An aspartate sits at the very end of a helix on our target, an ankyrin repeat protein from Megamimivirinae, with other acidic residues on either side. Our binder is a nanobody, and each mutant is built on the current lead, the best design so far. Every structure and binding effect here is computed, not measured.

The target: MMKLFKYFIKPKTRSSYHDVMFKCVNKYENNEKKLAQSIIDSIIFEHMDSDLTMKEYINQLLIITKNRILYAEMIKDDFERGLIMLMRKTTILQNVEQKNAINEKIMEWTVYINYYDFLLQILYYLSSNLP

The starting nanobody: EVQLVESGGGLVQPGGSLRLSCAASGFTISSAYMSWVRQAPGKGLEWIGRITSSGVLKYNPSLKSLVTISRDNSKNTLYLQMNSLRAEDTATYYCARKDFDPGSLNVFPKYYWGQGTTVTVSS

Numbering runs sequentially along each chain, with no antibody scheme. That aspartate is the target's D49, and the nanobody meets it with W47, R50 and K98. The tip of CDR3 lies against hydrophobic residues on the target's helices, while framework L45 pairs its backbone with a target loop at Y7 and I9.

## K58L+F108V

We begin with two mutations at once. In CDR2, K58 hydrogen-bonds to the target backbone at H47, M48 and S50. In CDR3, F108 rests against the target's S42, I43, L61 and L119. This mutant is predicted to perform worse than the current lead. The model cannot place it reliably, and either mutation could be responsible.

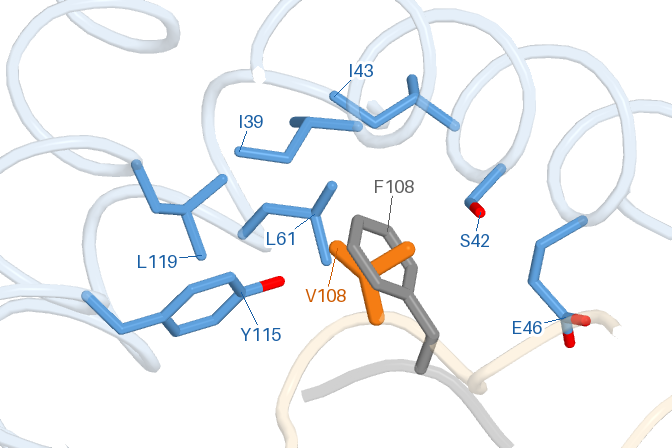
F108V, with the old side chain gray, the new one orange, and target residues including I43, L61 and L119 blue. Each close-up shows one of several predicted models, with close polar atoms joined by dashes; the text goes by what most predictions agree on, which may be fewer bonds.

## S104G

S104, in CDR3, hydrogen-bonds through its backbone to the target's R68. After S104G, the modelled interface is plausibly less stable. No clear pose emerges. Glycine could make the same bond, so the cost may lie in a floppier loop.

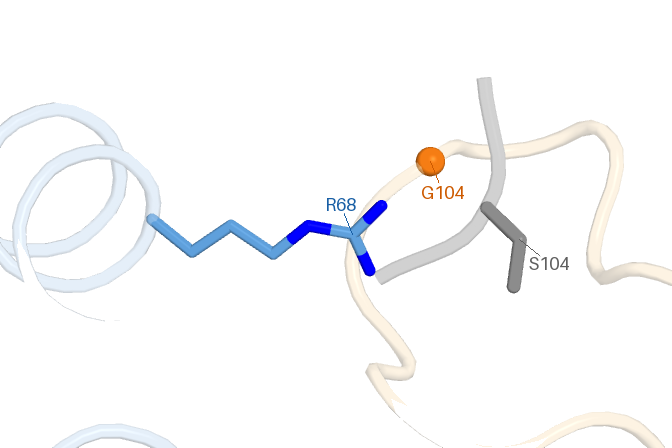
S104G beside the target's R68.

## Y111G

Further along CDR3, Y111 lies against the target's F5, F45 and E46, and hydrogen-bonds to that glutamate. With Y111G on the binder, predicted affinity decreases. The new contacts are uncertain, but removing the side chain presumably gives up both the packing and the bond.

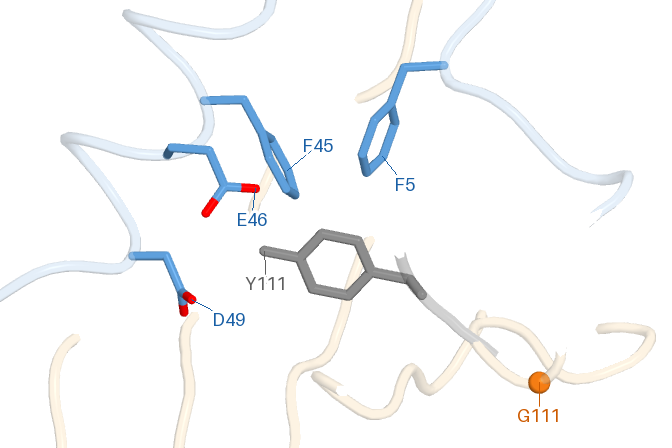
Y111G laid onto the earlier pose, near target F5, F45 and E46.

## S35G+Y111F

Now Y111 loses only its hydroxyl, the likely partner of target E46, while CDR1's S35, which grazes target D49, becomes glycine. Predicted binding worsens, with no dependable pose. The missing hydroxyl is a reasonable suspect, though we cannot separate it from S35G.

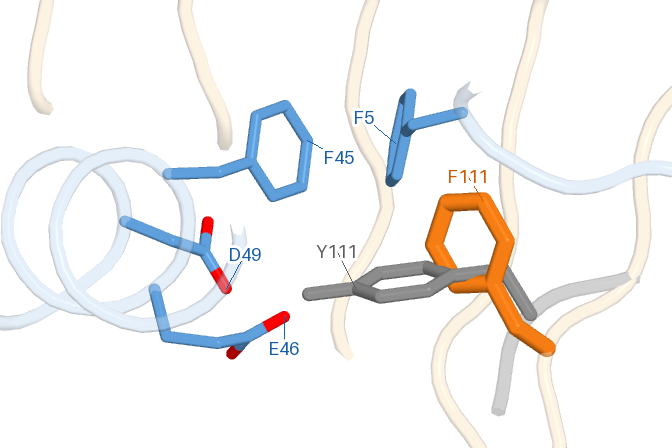
Y111F laid onto the earlier pose, with target F45, E46 and D49.

## K58Y

Here an aromatic ring replaces the lysine that reaches the target backbone around M48. Against the target, K58Y is expected to do worse than the current lead. Its placement is unresolved. Lysine's flexible, charged tip probably suits the exposed carbonyls at a helix end better than tyrosine does.

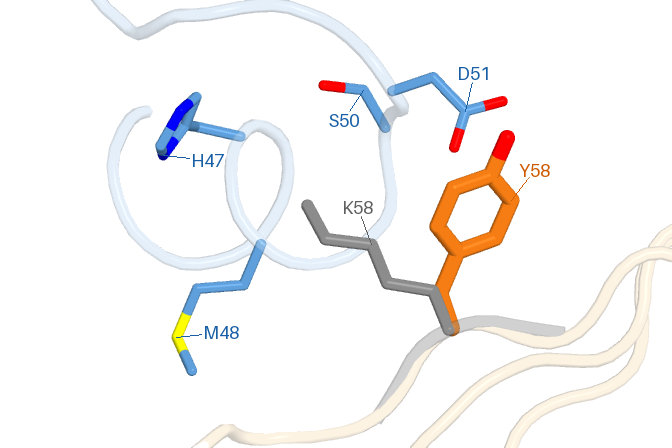
K58Y laid onto the earlier pose, by target H47, M48 and S50.

## R50N

R50, in CDR2, touches target D49, hydrogen-bonds to its backbone and forms a salt bridge with D51. The computed interface after R50N is plausibly less stable. We have no trustworthy pose, but a short, neutral asparagine cannot supply that salt bridge, which may explain the loss.

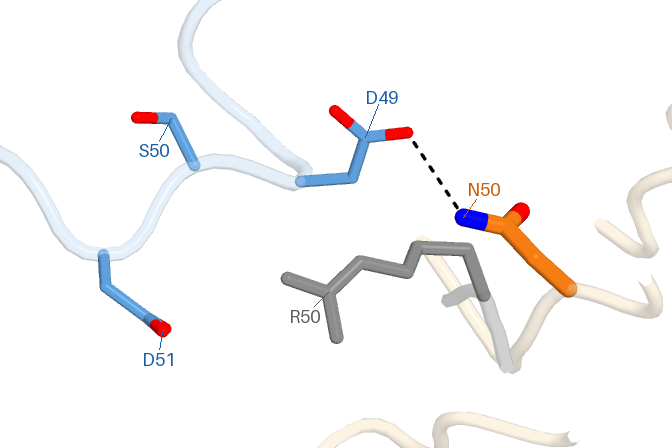
R50N with target D49, S50 and D51.

## S35D+Y111F

This mutant puts an aspartate at S35, on the fringe of target D49, and again removes the Y111 hydroxyl near target E46. Predicted affinity falls relative to the current lead, and the geometry is uncertain. Repulsion between the aspartates, the lost hydrogen bond, or both could contribute.

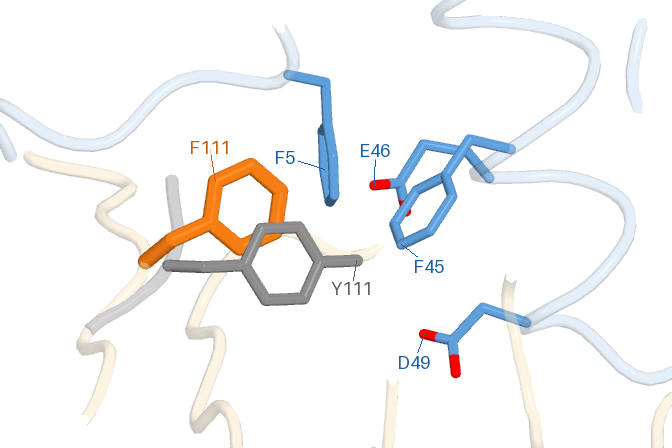
Y111F overlaid on the earlier pose, among target F5, F45, E46 and D49.

## V107I+F108L

V107 contacts the target's Y116 and L119, and F108 sits against S42, I43, L61 and L119. One grows as the other shrinks. Predicted binding holds, so we keep the starting design.

The pose shifts. I107 adds the target's I64, T65 and R68, while L108 lets go of L119. The binder's K58 gains bonds to target D49 and D51, and P109 to target S42, but the framework loses packing against target F5, I9 and F45. Gains and losses seem to cancel.

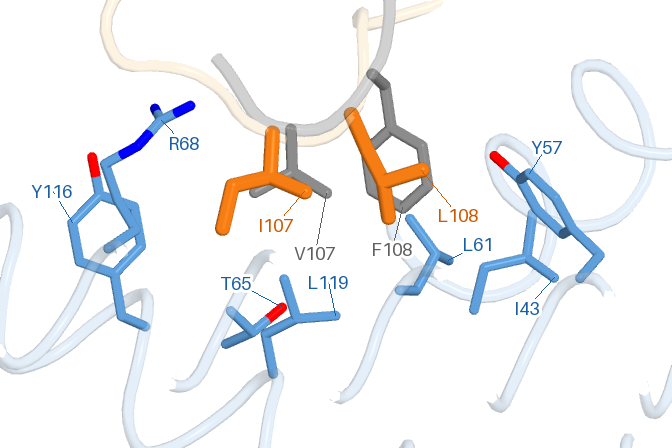
V107I+F108L among target I43, L61, T65, R68, Y116 and L119.

## F108Y

What about adding a hydroxyl to F108, beside the target's I43, L61 and L119? F108Y is predicted to perform worse than the current lead. It finds no convincing pose; perhaps this largely greasy pocket has no room or suitable partner for the hydroxyl.

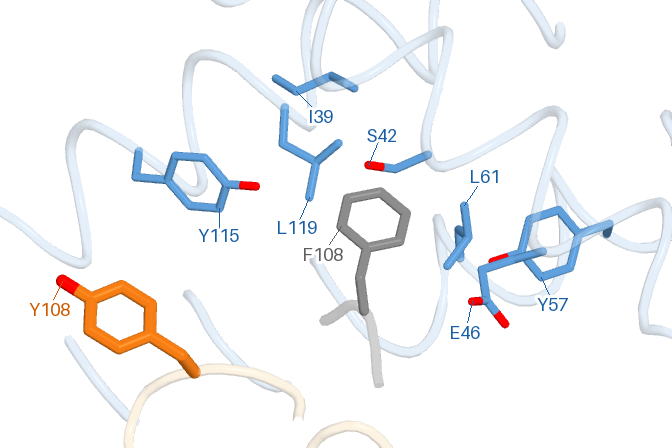
F108Y laid onto the earlier pose, near target I39, S42, L61 and L119.

## Y111R

We return to Y111, against target F5, F45 and E46, and make it arginine. The modelled interface is plausibly more stable, and this mutant becomes the current lead.

R111 still lies on the target's F45 and now forms salt bridges with E46 and D49. The binder's W47 gains a hydrogen bond to D49, while the binder's own E46 leaves target I9. Arginine probably suits this spot because its long stem can pack while its charge meets the acids.

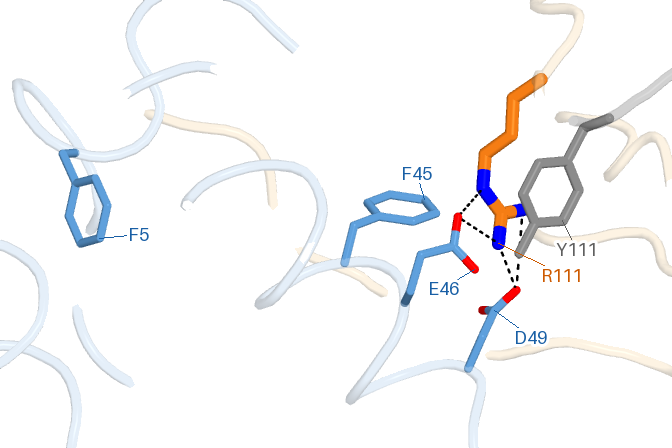
Y111R with target F5, F45, E46 and D49.

## K58I

In the new lead, K58 hydrogen-bonds to the target backbone at M48 and S50. With K58I, predicted affinity drops sharply. No reliable pose remains, and the likely reason is that isoleucine's side chain cannot donate a hydrogen bond.

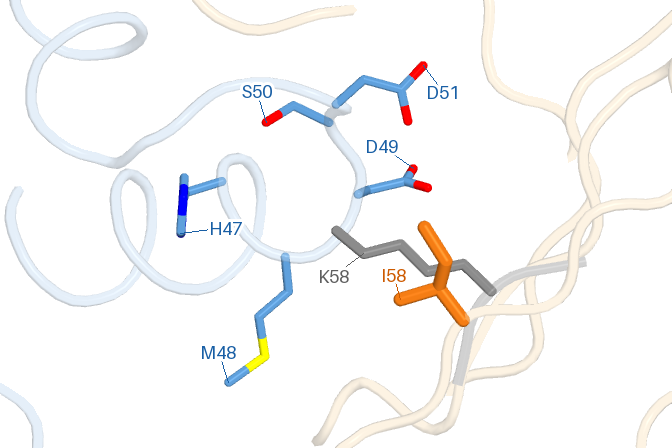
K58I near target M48, D49 and S50.

## P109S

P109, in CDR3, leans on the target's E46. Predicted binding with P109S worsens greatly. The model leaves the contacts unsettled, but proline restricts the backbone and may hold the neighbouring F108 and R111 in position.

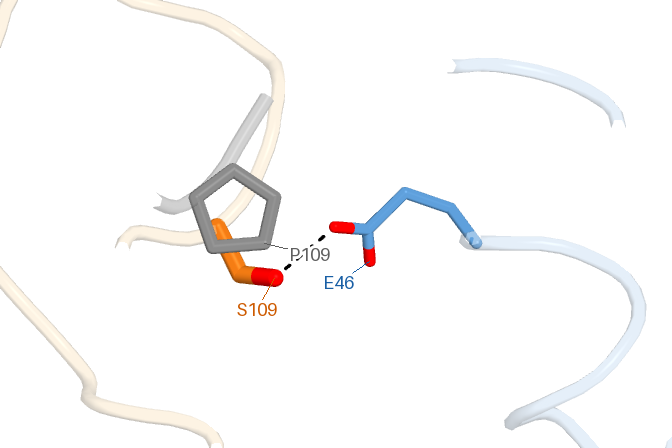
P109S beside target E46.

## R50D

Next we reverse the charge of R50, the partner of target D49 and D51. R50D is expected to perform far worse than the current lead. It cannot be placed with confidence, and an acid facing those aspartates would presumably turn attraction into repulsion.

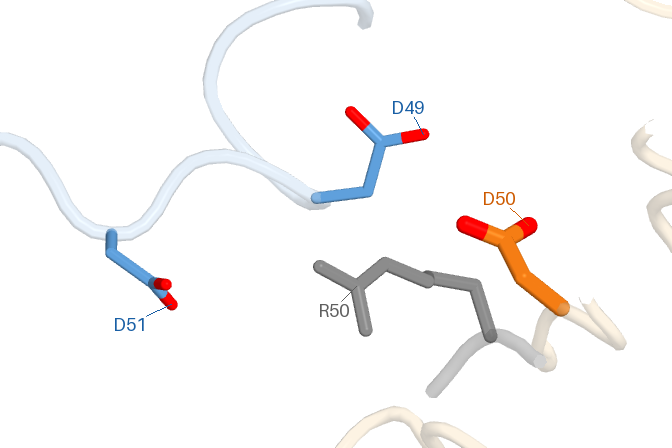
R50D with target D49 and D51.

## N106R

N106, in CDR3, makes a backbone hydrogen bond to the target's R68. After N106R, the computed interface is plausibly more stable, and we carry it forward with Y111R. R106 only brushes R68, while the binder's V107 picks up target I64. The loop may settle differently, but these contacts don't really explain the gain.

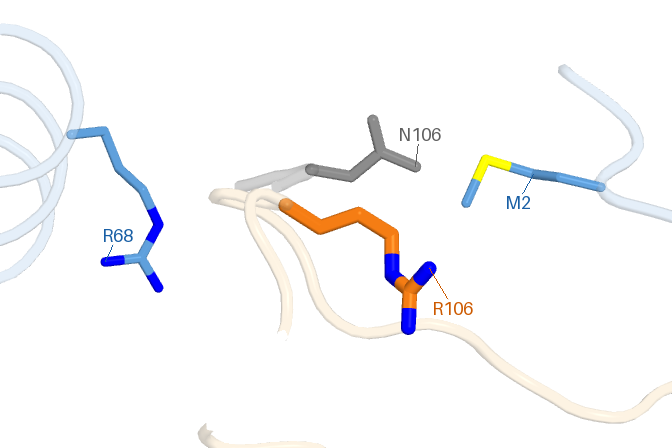
N106R with target M2 and R68.

## S54D+Y112L

Neither S54 in CDR2 nor Y112 in CDR3 has a steady contact with the target. With S54D+Y112L on the binder, predicted affinity increases, and both join the current lead. The new residues make no lasting contact either, so we have no structural explanation and cannot credit either alone.

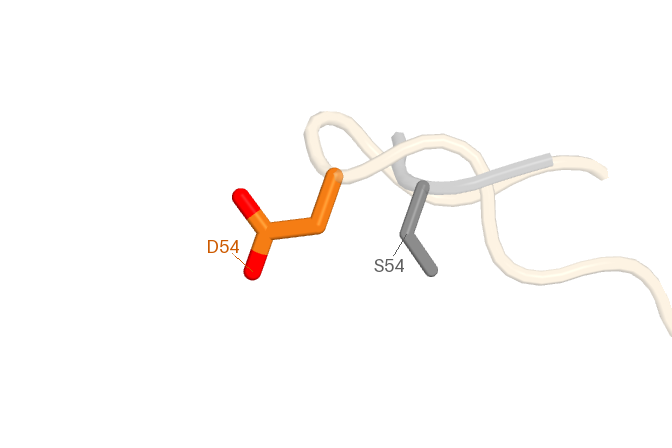
S54D, with no target residue close enough to draw.

## R111H

Now histidine replaces R111, which rests on target F45 and pairs with E46 and D49. Predicted binding worsens by a wide margin.

H111 keeps F45 and hydrogen-bonds to E46, but its salt bridges are gone and the pose shifts. The binder's W47 and R50 lose their hydrogen bonds to target D49. R50 moves its salt bridge from D51 to D49, and the binder's K58 takes up D51. Histidine is probably too short and too rarely charged to stand in for arginine.

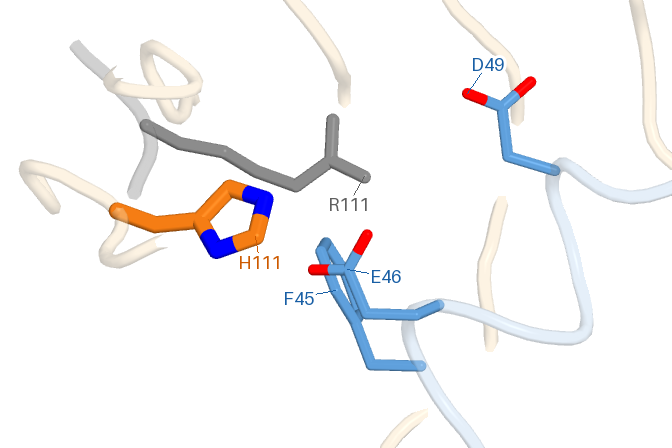
R111H with target F45, E46 and D49.

## P109S on the updated lead

We again swap the proline against target E46 for serine, now with N106R and S54D+Y112L present. The mutant is predicted to perform far worse than the current lead. Again no firm pose appears, which fits the idea that proline shapes this loop.

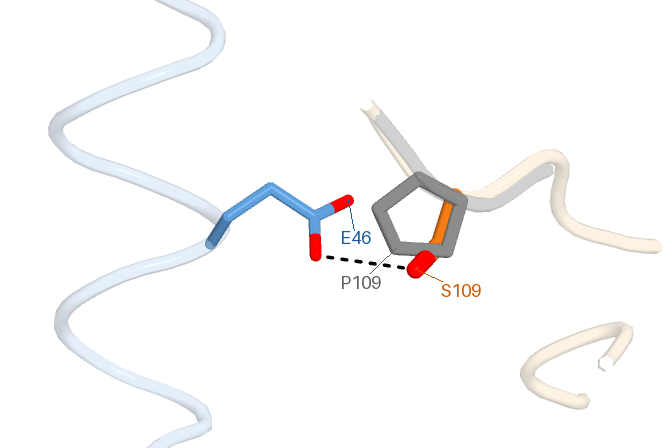
P109S next to target E46.

## F108N+R111P

Asparagine replaces F108, nestled among target I39, S42, I43, L61 and L119, and proline replaces R111, the partner of target F45, E46 and D49. The modelled interface is plausibly far less stable, and its arrangement is unclear. Hydrophobic packing and charge pairing probably both suffer, though we cannot apportion the loss.

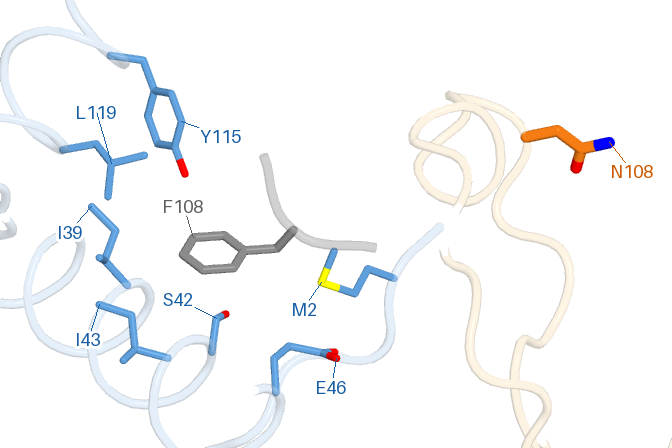
F108N laid onto the earlier pose, among target I39, S42, I43 and L119.

## What the predictions favor

The best design overall carries S54D+N106R+Y111R+Y112L. It is predicted to bind far better than the start, with moderate confidence in the modelled interface.

Its sequence: EVQLVESGGGLVQPGGSLRLSCAASGFTISSAYMSWVRQAPGKGLEWIGRITSDGVLKYNPSLKSLVTISRDNSKNTLYLQMNSLRAEDTATYYCARKDFDPGSLRVFPKRLWGQGTTVTVSS

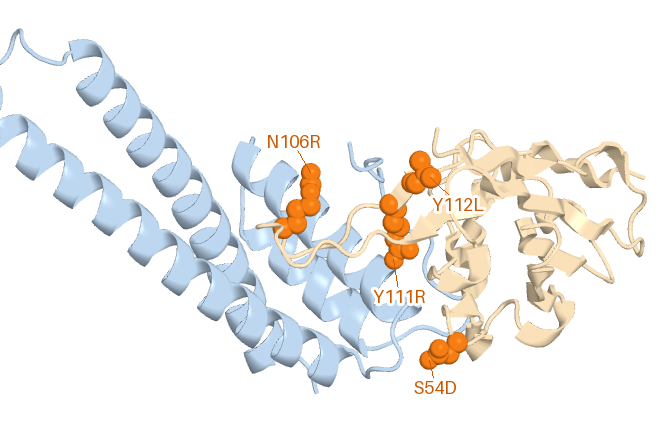
The whole final complex, with the target pale blue, the binder pale orange, and side chains that differ from the start as orange spheres.

So what does this target want? Around its acidic helix end, the predictions favor long, positive side chains on the binder: R111 for the target's E46 and D49, R50 for D51, and K58 for the nearby backbone. On the target's hydrophobic patch, they favor nonpolar side chains at binder positions 107 and 108, with valine and phenylalanine about matched by isoleucine and leucine, followed by proline at 109. The binder's L45, W47, K98 and L105 also carry modelled contacts, though no mutant tests them, and N106R and the pair S54D+Y112L are favored for reasons that remain unclear.

The predictions argue against asparagine or aspartate at binder position 50, hydrophobic or aromatic residues at 58, glycine at 104, polar groups at 108, serine at 109, and anything at 111 that gives up arginine's reach and charge.